# Editing an antibody Fv against a tyrosyl-tRNA synthetase

The target is tyrosyl-tRNA synthetase cluster 1 from Catellicoccus marimammalium, possibly a single domain of it.

Target sequence: MFKGEVEKLSKEEIDDVFAHEDHVSISNSLVNIVDLLVNTGIEPSKRQAREDIENGAIYINGRRNTDVNSVINPNDNYDGEYLIIRKGKKKYYIAKIIK

Starting Fv, numbered sequentially along each chain: VH: QVQLQESGAELVRPGASVKLSCKASGYTFTNFYMNWVKQRPGQGLEWIGNINFDDGDTNYNQKFKDKATLTVDKSSNTAYIQLSSPTSEDSAVYYCTRPSLGSSYWGQGTTLTVSA VL: DIQLTQSPALMSASPGEKVTMTCSASSSVSLYYWYQQKPRSSPKPWIYLPPYGHSGVPARFSGSGSGTSYSLTISSMEAEDAATYYCQQIDDLPLTFGGGTKLELK

Modelled complex:
């Protein structure tokens, strides 16, 4: 696991991480940020997800998201192959996009 | 492929504490919540609680907070539910389940029978 | 706690018949999950409302609704659709399920 800078990894560096490891897979459809966090299992409920978003603890592909109504496009980065989610300072999730 | 493998069926006497397990495999990142669900014979589904594999953060349904203890062993990727002082009301199938976007993964269920 | 009330508790339908069952919530929810359960099996994730787009479920099944009222519809009943269906909310803890609708083949 890379410390503190996972969002700055190149697609090739993320490919190396996943070369030997399984990962959470998600569809390539647009998704509300709250639904993303709960349906991946990262958050235990929509209420907790909303609280963490509003408190500024949630980053998508390195960008802080504080709007509970945000719609996430899984195809925004990494040639549409990966979505990096951070909760707090050190908790990273990397999801592989299913096309 | 994600798999949730639950421990085998258990037959216990009332009062004899029991611990059921759910071994998770097929993914790398453990910062997610595993859920436990109870289903009594011929009845519906009840959520018991969930636990985060990474930091052990636990949420209980208040109905079960004095009955169930959820733990994880991060090194073996295994979640546990311990039932204290079982009674016939605790006889049920216990499922572990984890969300995945657009779906969810369920264990096969562990049947617990509490017999006098 | 958010309570989910499914109705009817029991229904039957002939092959080809349209089936609709409902799930009502005690407060506003975004209800995405319906499960199908057959005897001696674990519940299977069955219906997911957009935006998730997940598949693996026959096209004759659809979910709809918003706020406090949701429904699951089978456009044309088939024998294999006989099962118990549960709705689930994930908006707030404790997570809760509806009591189920048992659908039988007539």

Every effect reported here rests on a computed assessment of a predicted structure, and nothing is measured.

## Step 1: VH Y27V with VL S30G/Y33F/L95P

This variant is a far poorer predicted binder than the starting design, the first incumbent. It cannot be placed reliably on the target. The edits remove the hydroxyls of VL Ser30 and Tyr33, which hydrogen-bond to target Lys46 and Asn39. Those losses may matter, but no edit is isolated.

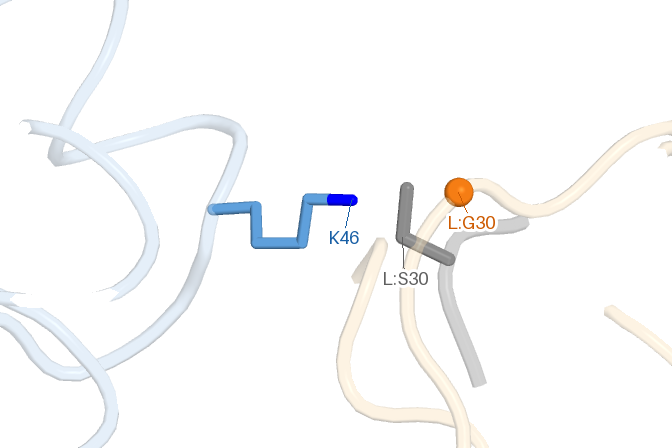
VL S30G beside target Lys46, with the old side chain gray, the new one orange and the target blue. Each close-up shows one of several predicted models, with close polar atoms joined by dashes; the text counts only contacts that most of the models share.

## Step 2: VH N31L

With N31L, the Fv is predicted to bind more weakly. VH Asn31, in CDR-H1, lies against target Lys91 and Tyr93 and hydrogen-bonds to Tyr93 through both backbone and side chain. Leucine has no polar side-chain group, but without a dependable model the cause remains open.

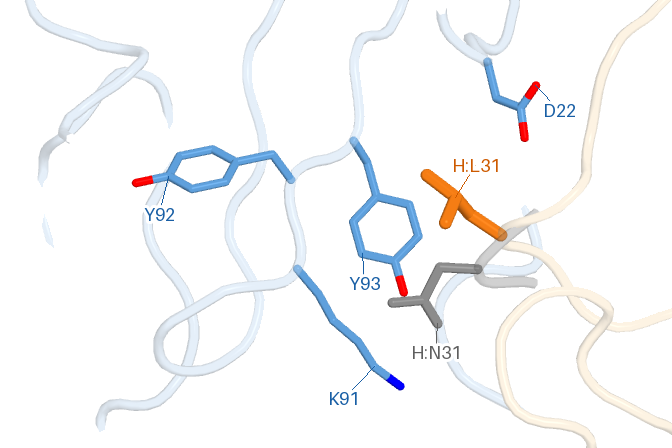
VH N31L with target Asp22, Lys91, Tyr92 and Tyr93.

## Step 3: VH Y33V

Y33V makes a much poorer predicted binder. VH Tyr33 covers target Ile42, Glu43 and Pro44, and its backbone bonds to Gly41. The variant has no trustworthy pose; short, branched valine probably cannot cover this loop as a flat ring does.

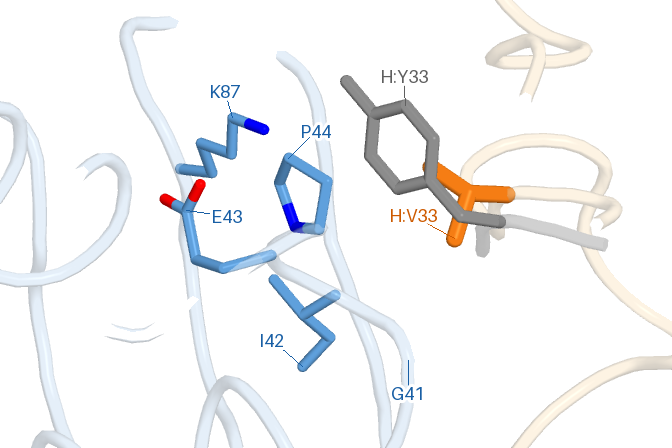
VH Y33V with target Gly41, Ile42, Glu43, Pro44 and Lys87.

## Step 4: VH D55T

The threonine variant is predicted to bind more weakly. VH Asp55, in CDR-H2, grazes target Lys91, whereas threonine makes no lasting contact. VH Thr28 also loses a hydrogen bond to the backbone of target Asp22. A negative charge near the lysine may help even without close contact.

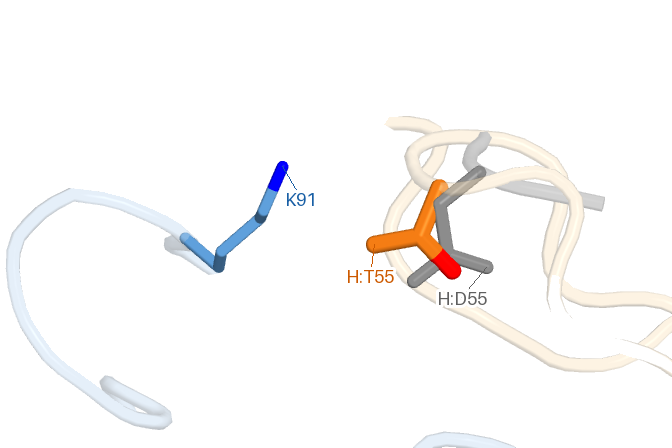
VH D55T near target Lys91.

## Step 5: VH N31G

Predicted binding is about unchanged, so the incumbent stays. Glycine gives up the asparagine's bonds to target Tyr93, and VH Arg98 loses its bond to target Thr40. Meanwhile VH Phe32 gains packing against target Val24, Thr40 and Ile42, perhaps compensating. Losing the amide therefore cannot by itself explain step 2.

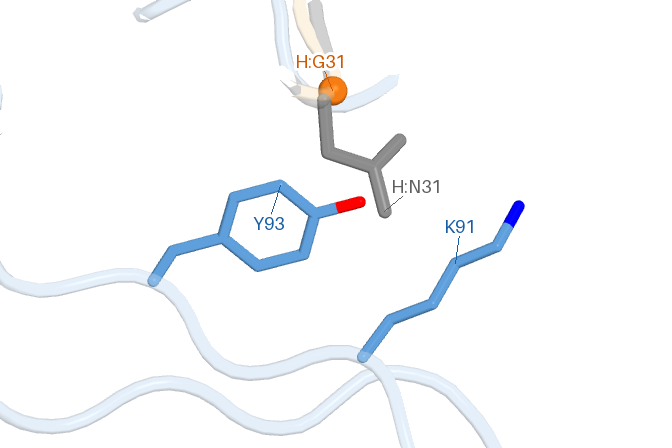
VH N31G with target Lys91 and Tyr93.

## Step 6: VL Y52F

Y52F leaves predicted binding much the same and is not kept. In CDR-L2, tyrosine only brushes target Val31, Asp35 and Asn39, while phenylalanine rests against all three. The hydroxyl seems dispensable, and closer packing brings no evident gain.

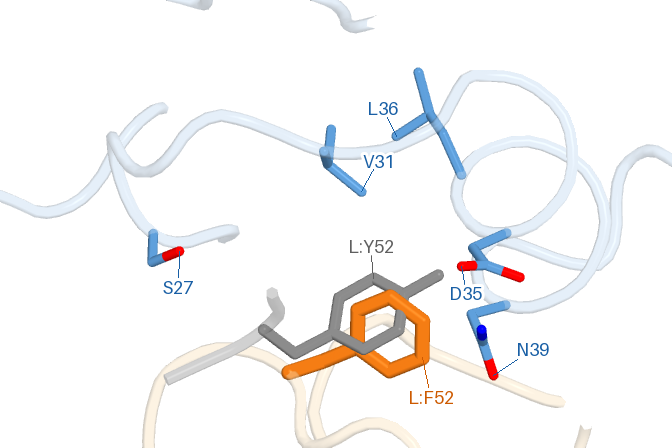
VL Y52F with target Ser27, Val31, Asp35, Leu36 and Asn39.

## Step 7: VL P51Y

This edit gives a poorer predicted binder. VL Pro51 has no consistent target contact, and the variant's placement is uncertain, so contacts offer no explanation. Proline may help hold CDR-L2 in shape.

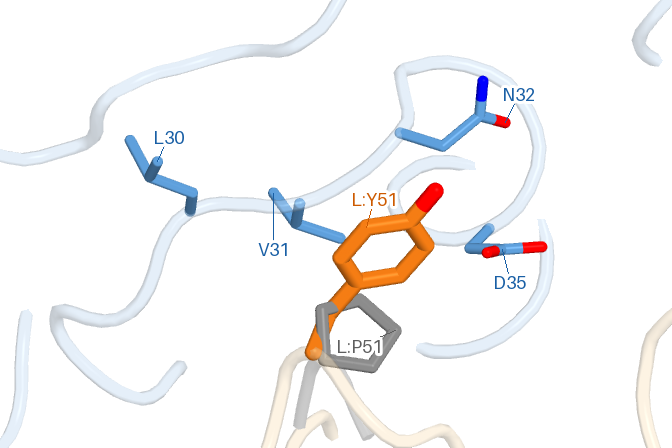
VL P51Y with target Leu30, Val31, Asn32 and Asp35.

## Step 8: VH Y33F/N50Y with VL Y32S/L93F

The combination is predicted to bind about as well as the incumbent, which remains. VH Phe33, VH Tyr50 and VL Phe93 all meet target Pro44, whose ring suits aromatic partners. However, VH position 33 loses its backbone bond to target Gly41, and VH Phe29 leaves target Phe18 and Ile94. Gains and losses may cancel.

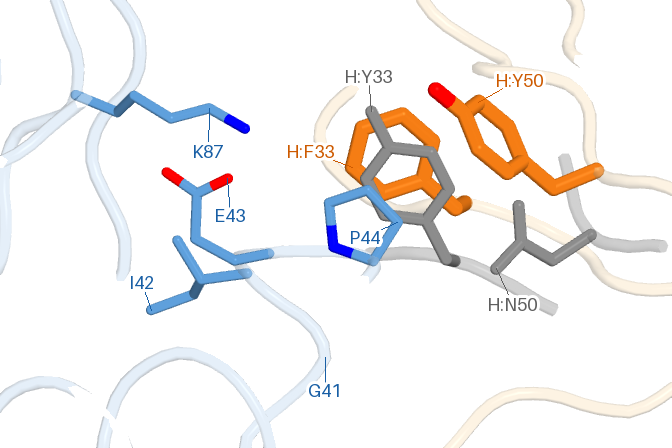
VH Y33F/N50Y with target Gly41, Ile42, Glu43, Pro44 and Lys87.

## Step 9: VH G26A

Adding this methyl group yields a poorer predicted binder. Glycine and alanine both just skim target Asp22, but VH Thr28 loses its hydrogen bond to that residue's backbone, and VL Asp92 stops packing against target Arg47. CDR-H1 may need glycine's backbone freedom here.

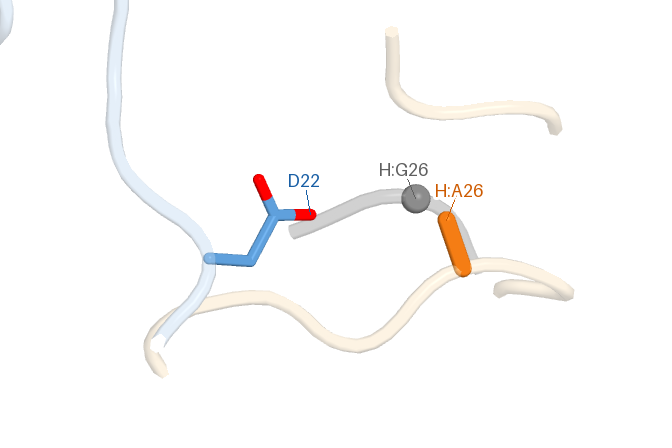
VH G26A near target Asp22.

## Step 10: VH N31L/S100G/L101W with VL S30T

This variant is predicted to bind more tightly and becomes the incumbent. In CDR-H3, VH Leu101 touches target Ile26 and Asn39; tryptophan also reaches Ser25, Val31, Leu36 and Thr40. VH positions 100 and 101 give up backbone bonds to target Asn39, while VL Thr30 preserves the bond to target Lys46.

The broad indole on a partly hydrophobic patch is a plausible source of the gain, though no edit is isolated. VH Leu31, unfavorable alone, now lies against target Lys91 and Tyr93, showing that an edit can fare differently in company.

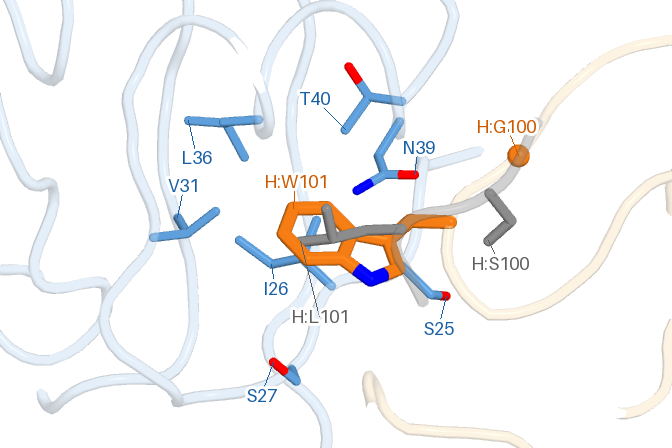
VH L101W/S100G with target Ser25, Ile26, Ser27, Val31, Leu36, Asn39 and Thr40.

## Step 11: VH Y33K/P99L with VL Y33F/D92E

Together these edits are predicted to bind far more weakly, and no credible pose emerges. They remove the VH Tyr33 ring from target Pro44, the VH Pro99 ring from target Gly41, and the VL Tyr33 hydroxyl from target Asn39. The result echoes steps 1 and 3 without singling out a cause.

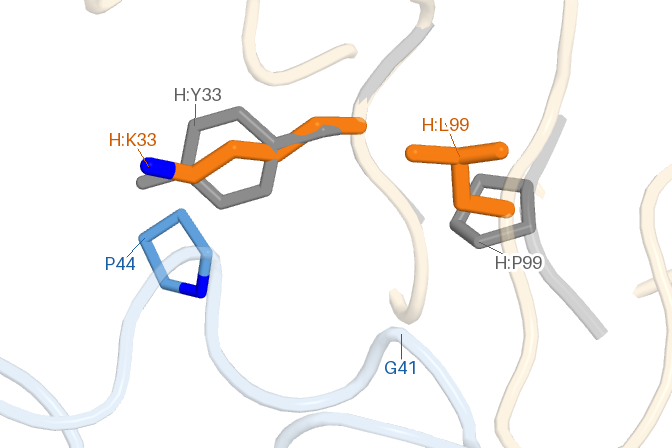
VH P99L/Y33K, laid onto the earlier design's pose, with target Gly41 and Pro44.

## Step 12: VH N50M/G100L with VL L31D/Y52L

The result is a poorer predicted binder. VH Met50 and Leu100 gain packing against target Pro44 and Thr40, respectively, but VL Leu52 loses the tyrosine's contacts with target Ser27 and Val31. VL Asp31 trades leucine's packing, including that on target Val38, for a salt bridge to target Lys46. It also sits near target Asp35, where repulsion may offset the attraction.

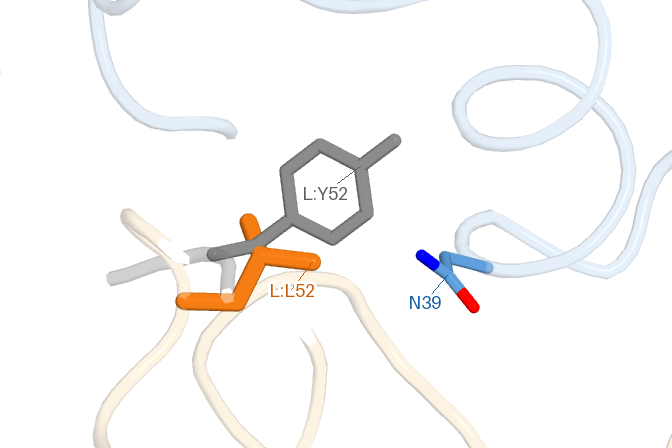
VL Y52L, with the old binder laid onto the new pose, near target Asn39.

## Step 13: VL I90M

I90M makes no clear difference to predicted binding and is set aside. In CDR-L3, methionine covers target Val38 as isoleucine does and adds a backbone bond to target Lys46. Either hydrophobic side chain appears adequate.

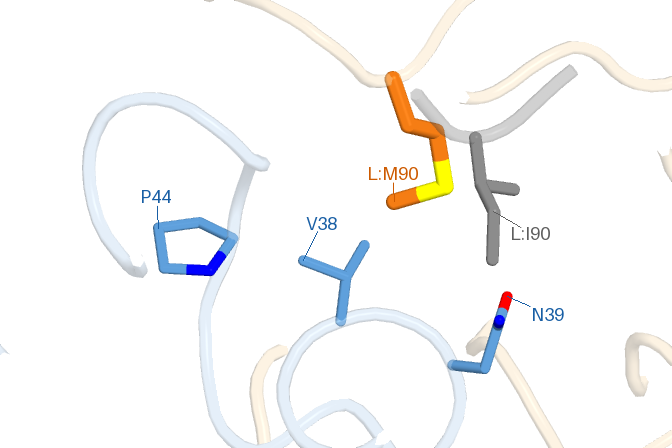
VL I90M with target Val38, Asn39 and Pro44.

## Step 14: VL Y32L

The leucine variant is a better predicted binder and takes over as incumbent. Neither residue holds a contact with the target, so the effect is probably indirect. Nearby VL Thr30 gains a hydrogen bond to target Asp35, suggesting that CDR-L1 settles differently, while VL Tyr52 leaves target Val31.

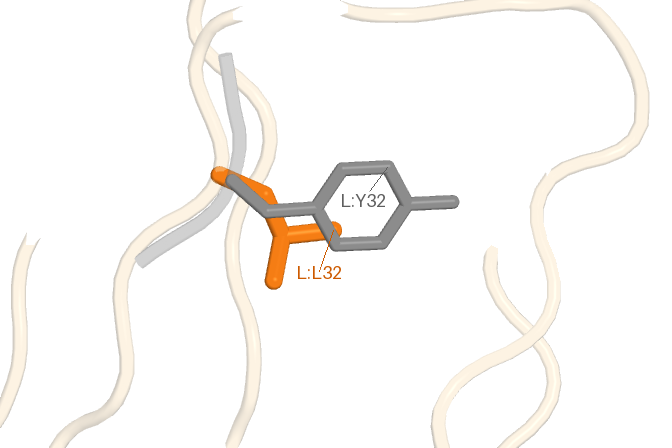
VL Y32L, with no target residue close enough to be drawn.

## Step 15: VH T30E

Predicted binding holds roughly level, and the incumbent is retained. Like threonine, glutamate hardly reaches target Lys91 and forms no salt bridge. New contacts from VL Leu31 and Tyr33 to target Asn39 bring no clear benefit.

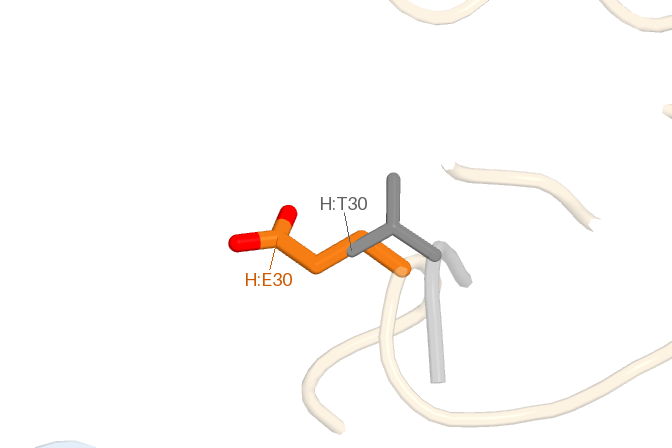
VH T30E, with no target residue close enough to be drawn.

## Step 16: VH Y27F with VL Y52L

This pair is predicted to bind more tightly and is carried forward. VH Phe27 stays against target Asp22, while VL Leu52 packs against target Asn39 and bonds through its backbone to target Ser27. The pose shifts: VH Thr28 and Phe29 gain backbone bonds to target His20 and Asp22, respectively, and VH Thr30 also bonds to Asp22.

The VH Asp54 salt bridge to target Lys91 and the VL Thr30 bond to target Asp35 disappear. A better-seated CDR-H1 may outweigh these losses, but neither edit can be credited alone.

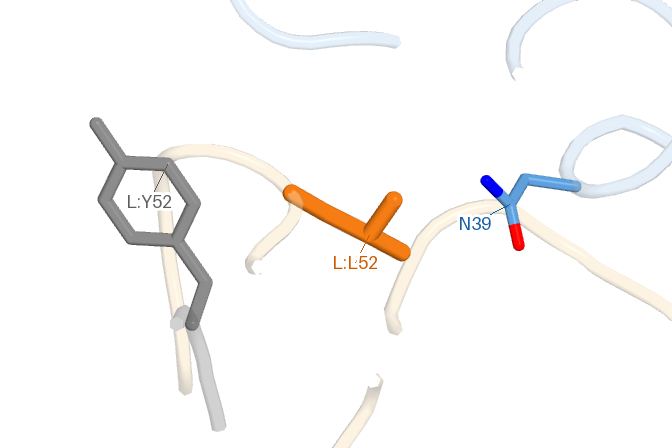
VL Y52L, with the old binder laid onto the new pose, beside target Asn39.

## The resulting design

The best design carries VH Y27F/N31L/S100G/L101W and VL S30T/Y32L/Y52L. It is a far better predicted binder than the start, with a confidently modelled interface.

Final sequence: VH: QVQLQESGAELVRPGASVKLSCKASGFTFTLFYMNWVKQRPGQGLEWIGNINFDDGDTNYNQKFKDKATLTVDKSSNTAYIQLSSPTSEDSAVYYCTRPGWGSSYWGQGTTLTVSA VL: DIQLTQSPALMSASPGEKVTMTCSASSSVTLLYWYQQKPRSSPKPWIYLPPLGHSGVPARFSGSGSGTSYSLTISSMEAEDAATYYCQQIDDLPLTFGGGTKLELK

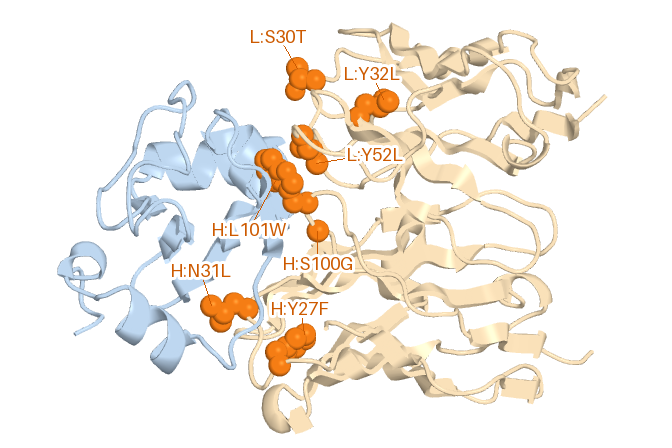
The final complex, with the target pale blue, the binder pale orange and side chains that differ from the start as orange spheres.

## What this target wants

The predictions favor a large aromatic at VH 101, over the target patch around Ile26, Val31 and Leu36, and an aromatic ring at VH 33 against target Pro44. CDR-H1 contributes backbone bonds to target His20, Asp22 and Tyr93, with VH Phe32 packing alongside.

Charges are complementary in the final model: VH Asp55 pairs with target Lys91, VH Arg98 with target Asp22, and VL Asp92 with target Arg47. Hydroxyls at VL 30 and 33 bond to target Lys46 and Asn39, while hydrophobic side chains at VL 31 and 90 cover target Val38. Leucine is favored at VL 32, apparently indirectly.

The predictions argue against valine at VH 33, alanine at VH 26, threonine at VH 55 and tyrosine at VL 51. More tentatively, since these edits occur only in combinations, they discourage lysine at VH 33, an acid at VL 31 and removal of the VL Tyr33 hydroxyl.